# Supplementary note: side-chain replacements in a minibinder against a bacterial ferredoxin

## Target, site and starting design

The target was a ferredoxin from Gammaproteobacteria, possibly one domain of a longer protein. Ferredoxins are iron-sulfur proteins that carry electrons. The binder was a minibinder of 77 residues. Every structure and outcome described here came from a prediction model; nothing was measured in the laboratory.

Target sequence: MGEFLPDEGDRLPDIAPGNSARRIVLAGNAGPEFWPVFVSSPENRDGRPDPLDRWSRRVGAACAKELGGRVVFPFDGPPFPPFLAWAARTGRVHVSPISMAIHADFGLWHAYRFALLLPDPPTRKYIPKVILSPCSDCPDQPCLSACPVEAFDAGRYDVNACVDHVRSPVGTACRSAGCAARRACPFQKERVYEPIQASFHMNAFLRSR

Starting binder sequence: VVFVIFLANADGNLEAFLKLLRKLIRLPDLDEEERRKRLEEIYEEAKKNKLSFVVSFDFGGDRYVYFVNPKGSKYSF

Predicted structure:
């Protein structure tokens, strides 16, 4: 099958010079259950910037040390590690019409925080089951029409229009509850982030602009 | 090989989670019978330590270990 080949030809990042990674473990959060735990973390409580990224570094580093591997983060770059490409190789993650990762079990309501690059080769051939994108069965793609400034069009994202809106008084709904386009997605909508979590991510997005 | 873990509560007892992590990364290496047994052991240990996470991998079927505090379900076969 030409469309489903083992990934033996793609070079994974090295763990160290001369030590190629043989496995990748993607780690992240899904659904609303993560947020109460993160709120209690030392990083969120110490008043310092980028608490979620600092949480990711602490937890990711501990995991890498335990397993004898290397940790990489989606926020380290340019060049940035190809987290979406790695996630897509699971066969359960696709790209949505608004260019977000959509997961078979969590919809748009997940994120990757770090990846562990591990030296131990698998002892069994691992062939993921590829599922169809949830978006292929979506009847009206409400994510494409829900944005109040129509920032999403034909696979393009007008980030400047979005930022201008979210910073303005009329953009309060997006700023306080998260992206209207993301929230309009009906797939796995019970996994939606709590508004305070979505607001945290929206404010982090604004700060990076 | 790409293997996915979604964390809900891991760093509330990070030491216990790290010990489980050693077992989790080996699940793809086990045959079906051994994997089911190992998943039950992981589930009970995670529950005891109030950990919650989801493991995502596929050997011709959808298999997840899903512990919650709060709510969730065991993986399905």
């Amino acid at each position: 099958m030409g469309e489903f080949l083992p990934d033996e030809g793609d070079r994974l990042p090295d763990i160290a010079p001369g030590n190629s990674a043989r496995r990748i473990v993607l780690a992240g959060n899904a659904g609303p259950e993560f947020w109460p735990v993160f709120v209690s973390s030392p990083e969120n409580r110490d008043g310092r910037p980028d608490p979620l990224d600092r949480w990711s570094r602490r937890v990711g580093a501990a995991c890498a040390k335990e397993l004898g591997g290397r940790v990489v983060f989606p926020f380290d770059g340019p060049p940035f590690p190809p987290f979406l490409a790695w996630a897509a190789r699971t066969g359960r993650v696709h790209v949505s019409p608004i260019s977000m990762a959509i997961h078979a079990d969590f919809g748009l309501w997940h994120a990757y925080r770090f990846a562990l690059l591990l030296p131990d080769p698998p002892t069994r051939k691992y062939i993921p089951k590829v599922i169809l994108s949830p978006c292929s069965d979506c009847p009206d793609q409400p994510c494409l029409s829900a944005c109040p400034v129509e920032a999403f069009d034909a696979g393009r994202y007008d980030v400047n229009a979005c930022v201008d809106h979210v910073r303005s008084p009329v953009g309060t709904a997006c700023r306080s509850a998260g992206c209207a386009a993301r929230r309009a997605c009906p797939f796995q909508k019970e996994r939606v982030y709590e508004p305070i979590q979505a607001s945290f991510h929206m404010n982090a997005f604004l700060r990076s602009r | 090989v790409v293997f996915v873990i979604f964390l809900a509560n891991a760093d509330g007892n990070l030491e216990a989670f790290l010990k489980l992590l050693r077992k989790l990364i080996r699940l793809p290496d086990l045959d079906e019978e051994e994997r089911r047994k190992r998943l039950e052991e992981i589930y009970e240990e995670a529950k005891k330590n109030k950990l919650s996470f989801v493991v995502s991998f596929d050997f011709g079927g959808d298999r997840y270990v899903y512990f919650v505090n709060p709510k969730g379900s065991k993986y399905s076969f």

The site centered on a target strand, Arg22 to Ala30, whose backbone paired with the binder's first strand (residues 1 to 9). Around it lay an aromatic cluster (His103, Phe106, His110, Tyr112, Phe114), a helical face (Trp55, Arg58, Cys63, Glu66, Leu67) and a basic loop (Arg124 to Lys129). The binder's helix 1 covered the helical face, and its strand 2 lay near the loop.

Each candidate was built from the best design so far, the current lead, and took its place only by scoring above it. Below, replaced residues belong to the binder, and the residues they contacted belong to the target.

## Val2 to Lys, Ile5 to Val, Tyr66 to Leu, Pro70 to Asn

With two replacements in strand 1 and two at positions without steady target contact, this candidate scored below the current lead, which was still the starting design. Val2 had packed against target Leu26 and Thr90; Lys2 instead lay against Glu3, Arg23 and Pro122. Val5 kept the backbone hydrogen bonds to Leu26 and Gly28 but lost packing on Val25. A likely reason is that charged lysine was a poor substitute for a greasy side chain beside Leu26.

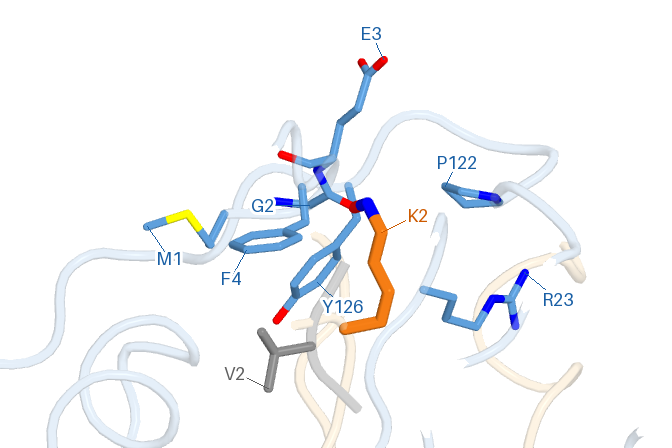
Val2 to Lys, with the old side chain in gray, the new one in orange and target residues, including Arg23, Pro122 and Tyr126, in blue. The close-ups each come from a single predicted structure, whose polar contacts are dashed; some don't hold up in repeat predictions, and the text doesn't count them.

## Phe17 to Val, Arg22 to Lys, Asp31 to Phe, Asp62 to Ala

Predicted affinity fell sharply for this set, which changed two residues of helix 1, one loop residue and one in strand 3. Lys22 kept the salt bridge to target Glu66 but lost the side-chain hydrogen bond to that residue's backbone. Phe17 had only grazed Cys63, and Val17 touched nothing steadily. Position 31 stayed at the edge of Arg124, and Ala62 made only glancing contact. The binder also shifted in its modelled pose. These modest local changes do not explain so large a drop.

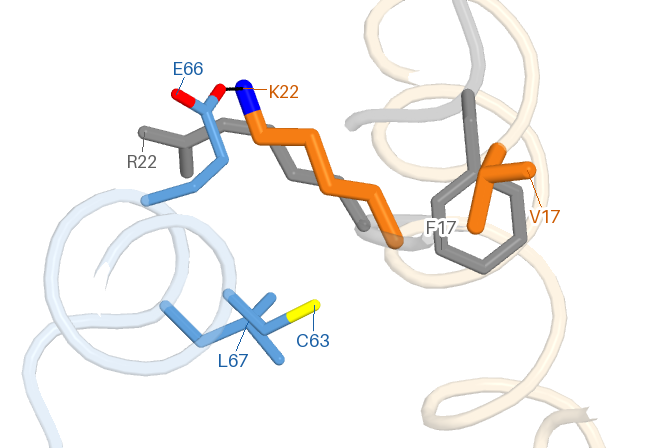
Arg22 to Lys and Phe17 to Val, near target Cys63, Glu66 and Leu67.

## Val1 to Met, Val2 to Ile, Ala8 to Val, Val54 to Ile

This candidate, with three replacements in strand 1 and one in strand 2, scored above the current lead, and all four were carried forward. Ile2 kept the contacts with target Leu26 and Thr90 and added Ile24, Trp86 and Arg89. Met1 kept its backbone pairing with Ile24 and also reached Arg23. Val8 still packed on Glu33, and Ile54 on Phe106. Larger greasy side chains probably filled the site better, though the four were not separated.

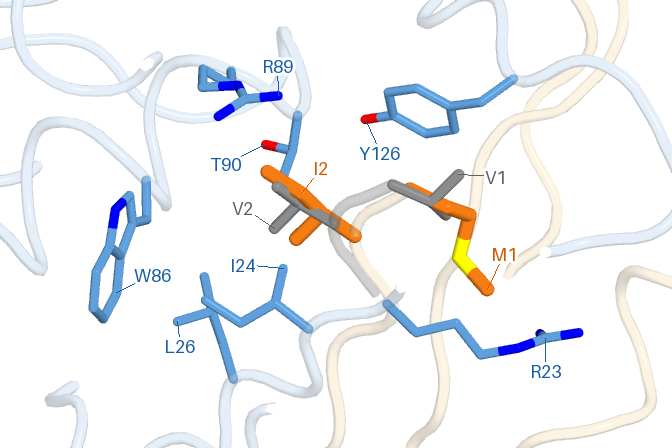
Val1 to Met and Val2 to Ile, with target Ile24, Leu26, Trp86, Arg89 and Thr90.

## Val8 to Asp, Asp58 to Tyr

Replacing one residue at the end of strand 1 and one in strand 2 was predicted to weaken binding. Val8 had packed on target Glu33, whereas Asp8 only brushed Val37. Asp58 had formed a salt bridge with Arg92 and a side-chain hydrogen bond to the backbone of Lys129; Tyr58 packed on Arg92 and bonded to Asp105 instead. The pose shifted too. Loss of the negative charge facing Arg92 may have contributed.

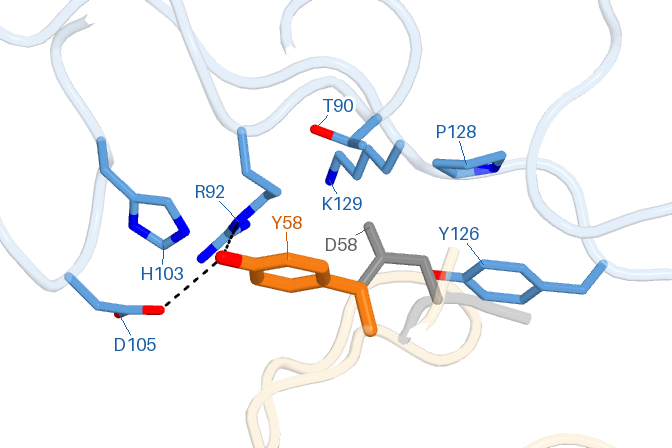
Asp58 to Tyr, with target Arg92, Asp105, Pro128 and Lys129.

## Phe3 to Val, Asp11 to Glu

The pair, one in strand 1 and one in the loop after it, scored below the current lead. Val3 kept both backbone pairings, to target Ile24 and Leu26, but no longer packed on Val25. Glu11 held the salt bridge to Arg58 and added a hydrogen bond to Trp55 and packing on Ser41. The smaller side chain at position 3 may have left that spot underfilled, but the two effects cannot be divided.

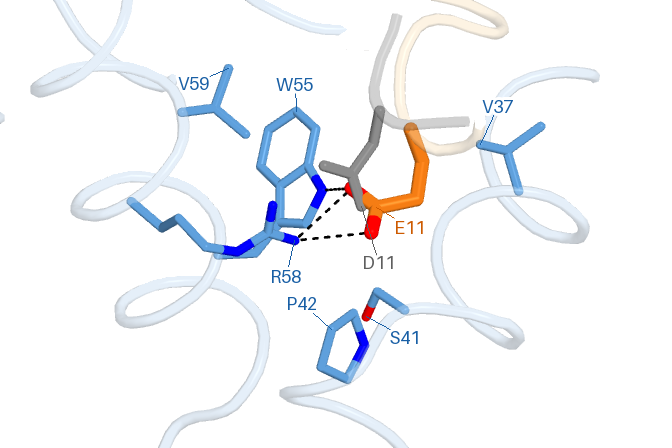
Asp11 to Glu, with target Ser41, Trp55 and Arg58.

## Phe3 to Leu, Phe6 to Tyr, Leu7 to Ile, Arg22 to Glu

Predicted affinity fell when these three strand 1 residues and one helix 1 residue were replaced together. Leu3 kept its predecessor's contacts. Tyr6 stayed among Gly28, Asn29, Phe106 and neighboring target residues, and gained hydrogen bonds to His110 and Tyr112. Ile7 lost packing on Trp55. Glu22 gave up the salt bridge to Glu66 and moved onto Leu67. Placing an acid near an acidic target residue was a plausible cost.

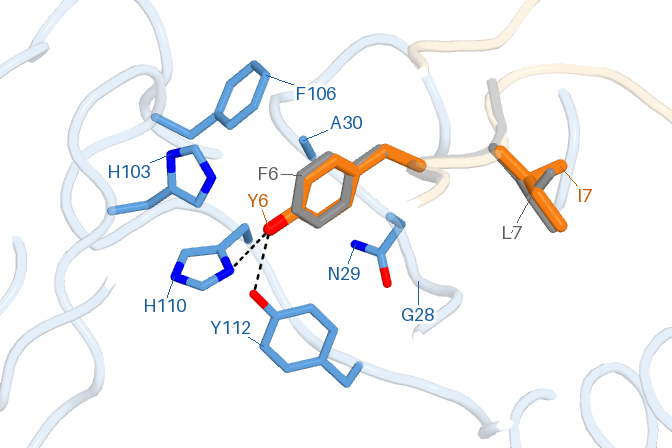
Phe6 to Tyr and Leu7 to Ile, with target Gly28, Phe106, His110 and Tyr112.

## Phe6 to Tyr, Val8 to Tyr, Tyr43 to Leu, Arg63 to Tyr

This candidate, altered at two strand 1 positions, one in helix 2 and one in strand 3, also scored below the current lead. Tyr6 again bonded to target His110 and Tyr112 but lost His103. Tyr8 gained a side-chain hydrogen bond to the backbone of Ala30 and packed on Phe34. Position 43 had no steady contact either way. Tyr63 kept Arg92 and bonded to Asp105, but a neutral side chain could not replace arginine's salt bridge there, which may have mattered.

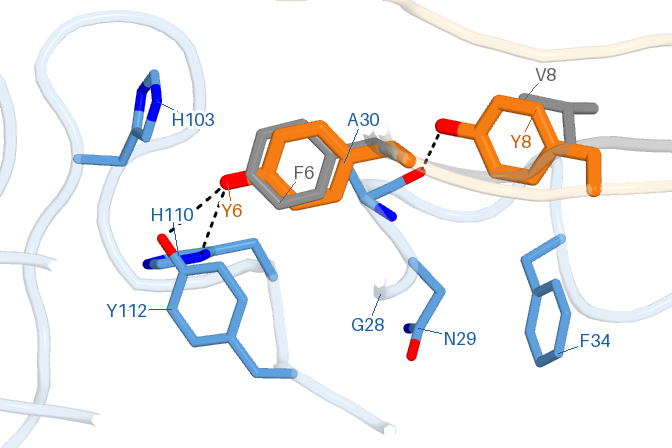
Phe6 to Tyr and Val8 to Tyr, with target Ala30, Phe34, His110 and Tyr112.

## Ile5 to Asn, Leu7 to Ile, Arg22 to Leu, Asp29 to Asn

Two replacements in strand 1 and two in helix 1 left this candidate far below the current lead. Ile5 had paired through its backbone with target Leu26 and Gly28 and packed on Ala27; Asn5 lost all of this and contacted Asn29 and Ala30. Ile7 lost its pairing with Gly28. Leu22 could not form the salt bridge to Glu66, nor Asn29 the one to Arg23. The pose shifted, and the loss of two charge pairs probably added to the damage.

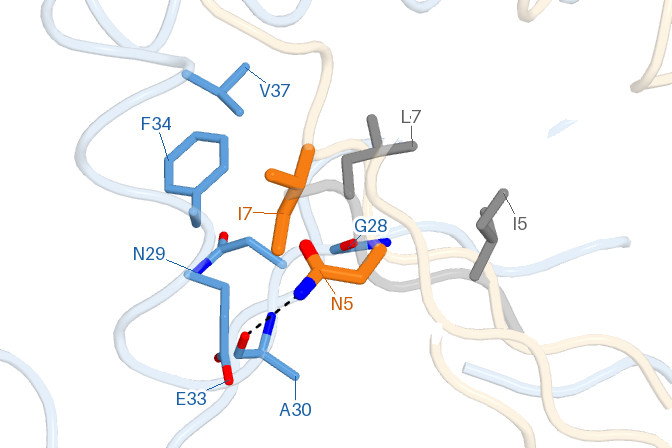
Leu7 to Ile and Ile5 to Asn, with the old binder laid onto the new pose and target Gly28, Ala30, Phe34 and Val37.

## Phe6 to Tyr, Leu7 to Asp, Leu30 to Asn, Arg63 to Leu

A large fall in predicted affinity followed these replacements, two in strand 1, one in the loop after helix 1 and one in strand 3. Tyr6 lost the whole aromatic cluster in a shifted pose. Leu7 had packed on target Trp55 and Phe114; Asp7 merely brushed Val37 and Ser40. Asn30 lost a backbone hydrogen bond to Arg124, and Leu63 lost the salt bridge to Asp105. A charged side chain was probably ill suited to the greasy surroundings of position 7.

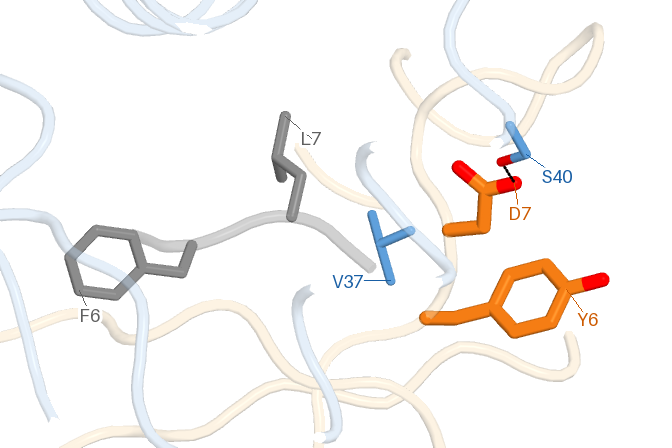
Phe6 to Tyr and Leu7 to Asp, with the old binder laid onto the new pose and target Val37 and Ser40.

## Asp11 to Glu, Phe59 to Pro

Changing the loop residue together with one in strand 2 was predicted to weaken binding. Here Glu11 made no steady contact, so the salt bridge to target Arg58 disappeared. Phe59 had packed on Arg124, Lys125 and Tyr126, of which Pro59 kept only Tyr126. Proline generally fits poorly within a strand, a possible reason for the lower score.

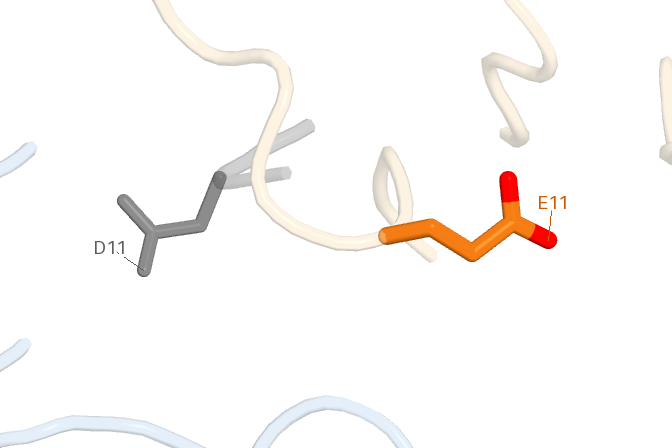
Asp11 to Glu, with the old binder laid onto the new pose and no target residue close enough to be drawn.

## Phe59 to Val, Tyr75 to His

This candidate, with one replacement in strand 2 and one in helix 3, scored above the current lead, and both were carried forward. Val59 packed only on target Arg124, without the contacts Phe59 had made with Lys125 and Tyr126. Tyr75 had packed on Phe106 and Arg191; His75 touched nothing steadily. Contacts were lost, not gained, so they do not explain the improvement.

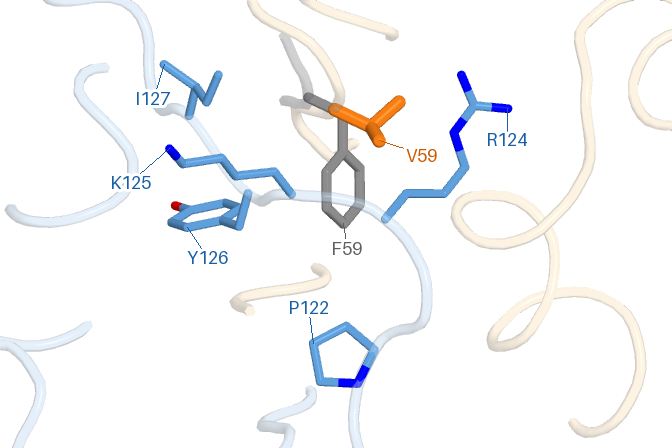
Phe59 to Val, with target Arg124, Lys125 and Tyr126.

## Ile2 to Gln, Leu30 to Val, Asp58 to Glu, Lys74 to Arg

Spread over strand 1, a loop, strand 2 and helix 3, these replacements scored below the current lead. Gln2 gained hydrogen bonds to the backbone of target Arg89 and to Tyr126, but lost Ile24 and Leu26. Val30 lost the backbone bond to Arg124. Glu58 kept its bond to the backbone of Lys129 but not the salt bridge to Arg92. Position 74 was peripheral. Polar glutamine probably suited the greasy patch less well than isoleucine.

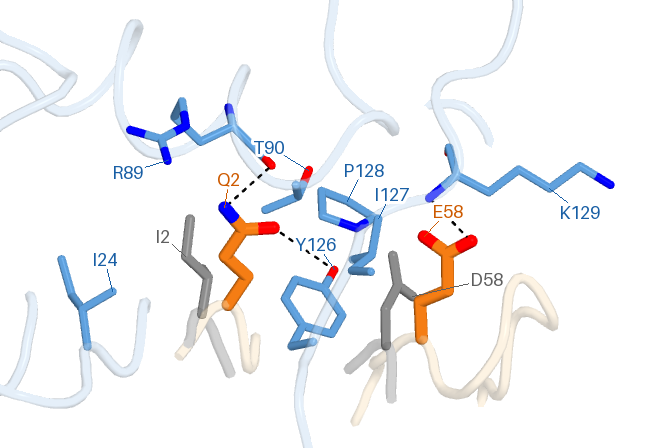
Ile2 to Gln and Asp58 to Glu, with target Ile24, Arg89, Tyr126 and Lys129.

## Leu21 to Ile, Leu30 to Phe, Ile54 to Thr, Arg63 to Ile

Replacing these residues of helix 1, the following loop, strand 2 and strand 3 put the candidate far below the current lead. Leu21 had packed on target Cys63 and Leu67; Ile21 only grazed Cys63 and Leu116. Phe30 lost the backbone bond to Arg124, while Thr54 still packed on Phe106. Arg63 had packed on Arg92 and Ile131 and bonded to the backbone of Lys129, and Ile63 did none of this. The pose shifted, perhaps partly because uncharged isoleucine could not make arginine's polar contact.

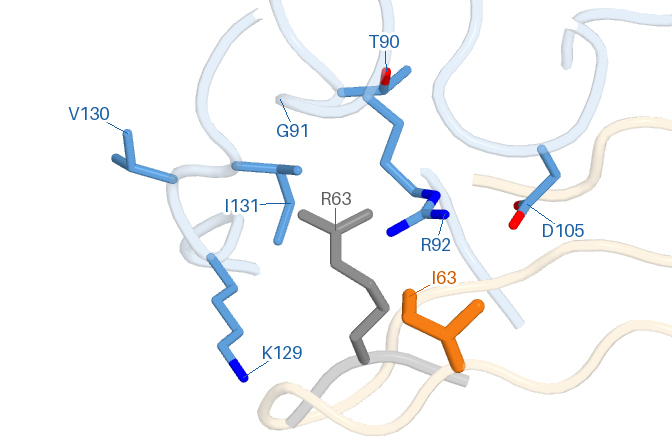
Arg63 to Ile, with target Arg92, Lys129 and Ile131.

## Asp11 to Glu, Gly61 to Asn

These two loop replacements were predicted to weaken binding. Glu11 kept the salt bridge to target Arg58, bonded to Trp55 and packed on Val37 and Ser41. Asn61, like Gly61, made only slight contact with Ile127 and Lys129. Elsewhere, Phe77 lost its packing on Pro36. The richer contacts at position 11 leave the lower score unexplained.

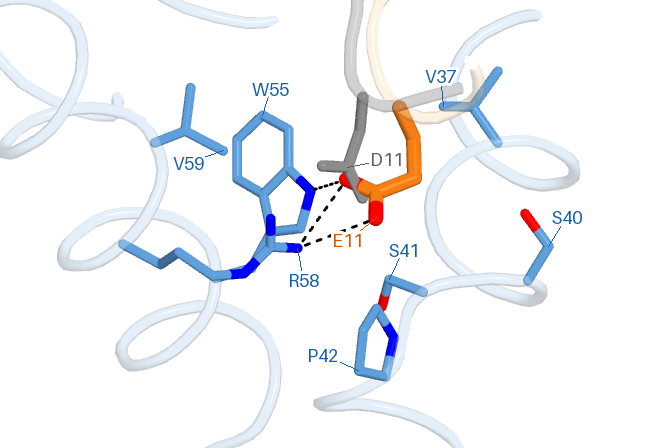
Asp11 to Glu, with target Val37, Ser41, Trp55 and Arg58.

## Leu7 to Phe, Leu21 to Glu

With one replacement in strand 1 and one in helix 1, this candidate scored far below the current lead. The model gave no trustworthy placement of the binder, so its new contacts cannot be described. In the lead, Leu7 paired with target Gly28 and packed on Phe114, and Leu21 packed on Cys63 and Leu67. A charged glutamate was probably unwelcome at that greasy helix contact.

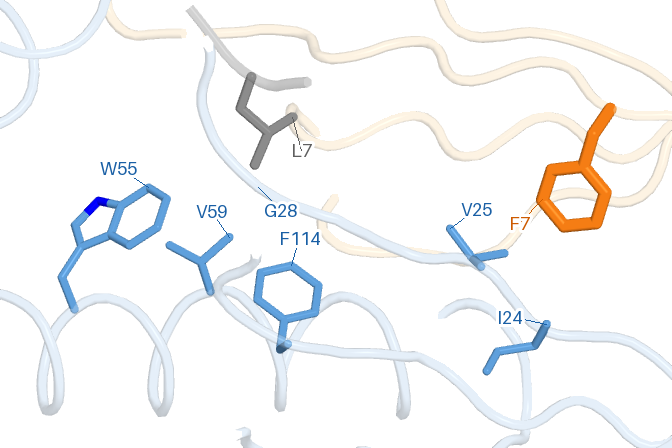
Leu7 to Phe, with the variant laid onto the earlier design's pose and target Gly28, Trp55 and Phe114.

## Final design

The best design was therefore the one that introduced Val59 and His75 on top of Met1, Ile2, Val8 and Ile54. It scored far above the starting design, with a confidently predicted interface.

Final binder sequence: MIFVIFLVNADGNLEAFLKLLRKLIRLPDLDEEERRKRLEEIYEEAKKNKLSFIVSFDVGGDRYVYFVNPKGSKHSF

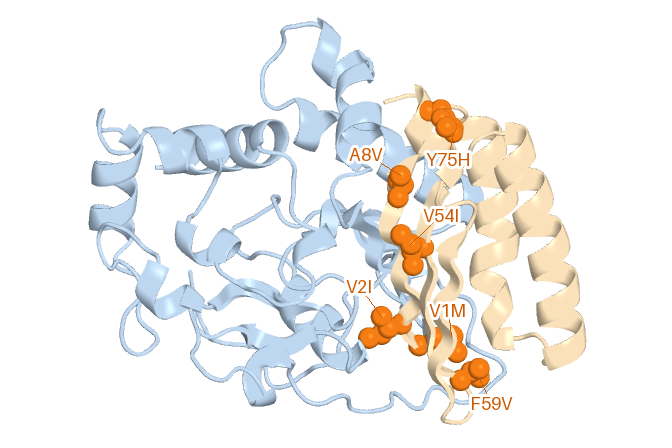
The whole final complex, with the target in pale blue, the binder in pale orange and the side chains that differ from the start as orange spheres.

## What this target wants from a binder

The predictions favored a greasy first strand paired with target residues Ile24 to Gly28. Position 2 did best with isoleucine; lysine and glutamine appeared only in candidates that scored lower. Phe3, Ile5, Phe6 and Leu7 were best left alone: even Tyr6, which twice gained hydrogen bonds, never came with a better score. Valine was favored at position 8 over aspartate or tyrosine.

On helix 1, the predictions favored leucine at position 21 against Cys63 and Leu67, arginine at 22 facing Glu66, and aspartate at 29 near Arg23. Elsewhere, they favored Asp58 by Arg92, Arg63 near Asp105 and the Lys129 backbone, and Leu30, whose backbone bond to Arg124 was lost in every variant. Asp11 is a subtler case: glutamate there scored lower with three different partners, even when the salt bridge to Arg58 survived. Isoleucine at 54 and valine at 59 came with gains, the latter without a contact-based explanation.

What to avoid, on these predictions, is polar or charged side chains in the greasy strand, an acid facing Glu66, and loss of the charged pairs around the rim. Since every candidate combined replacements, these remain preferences for whole sets, not proven effects of single residues.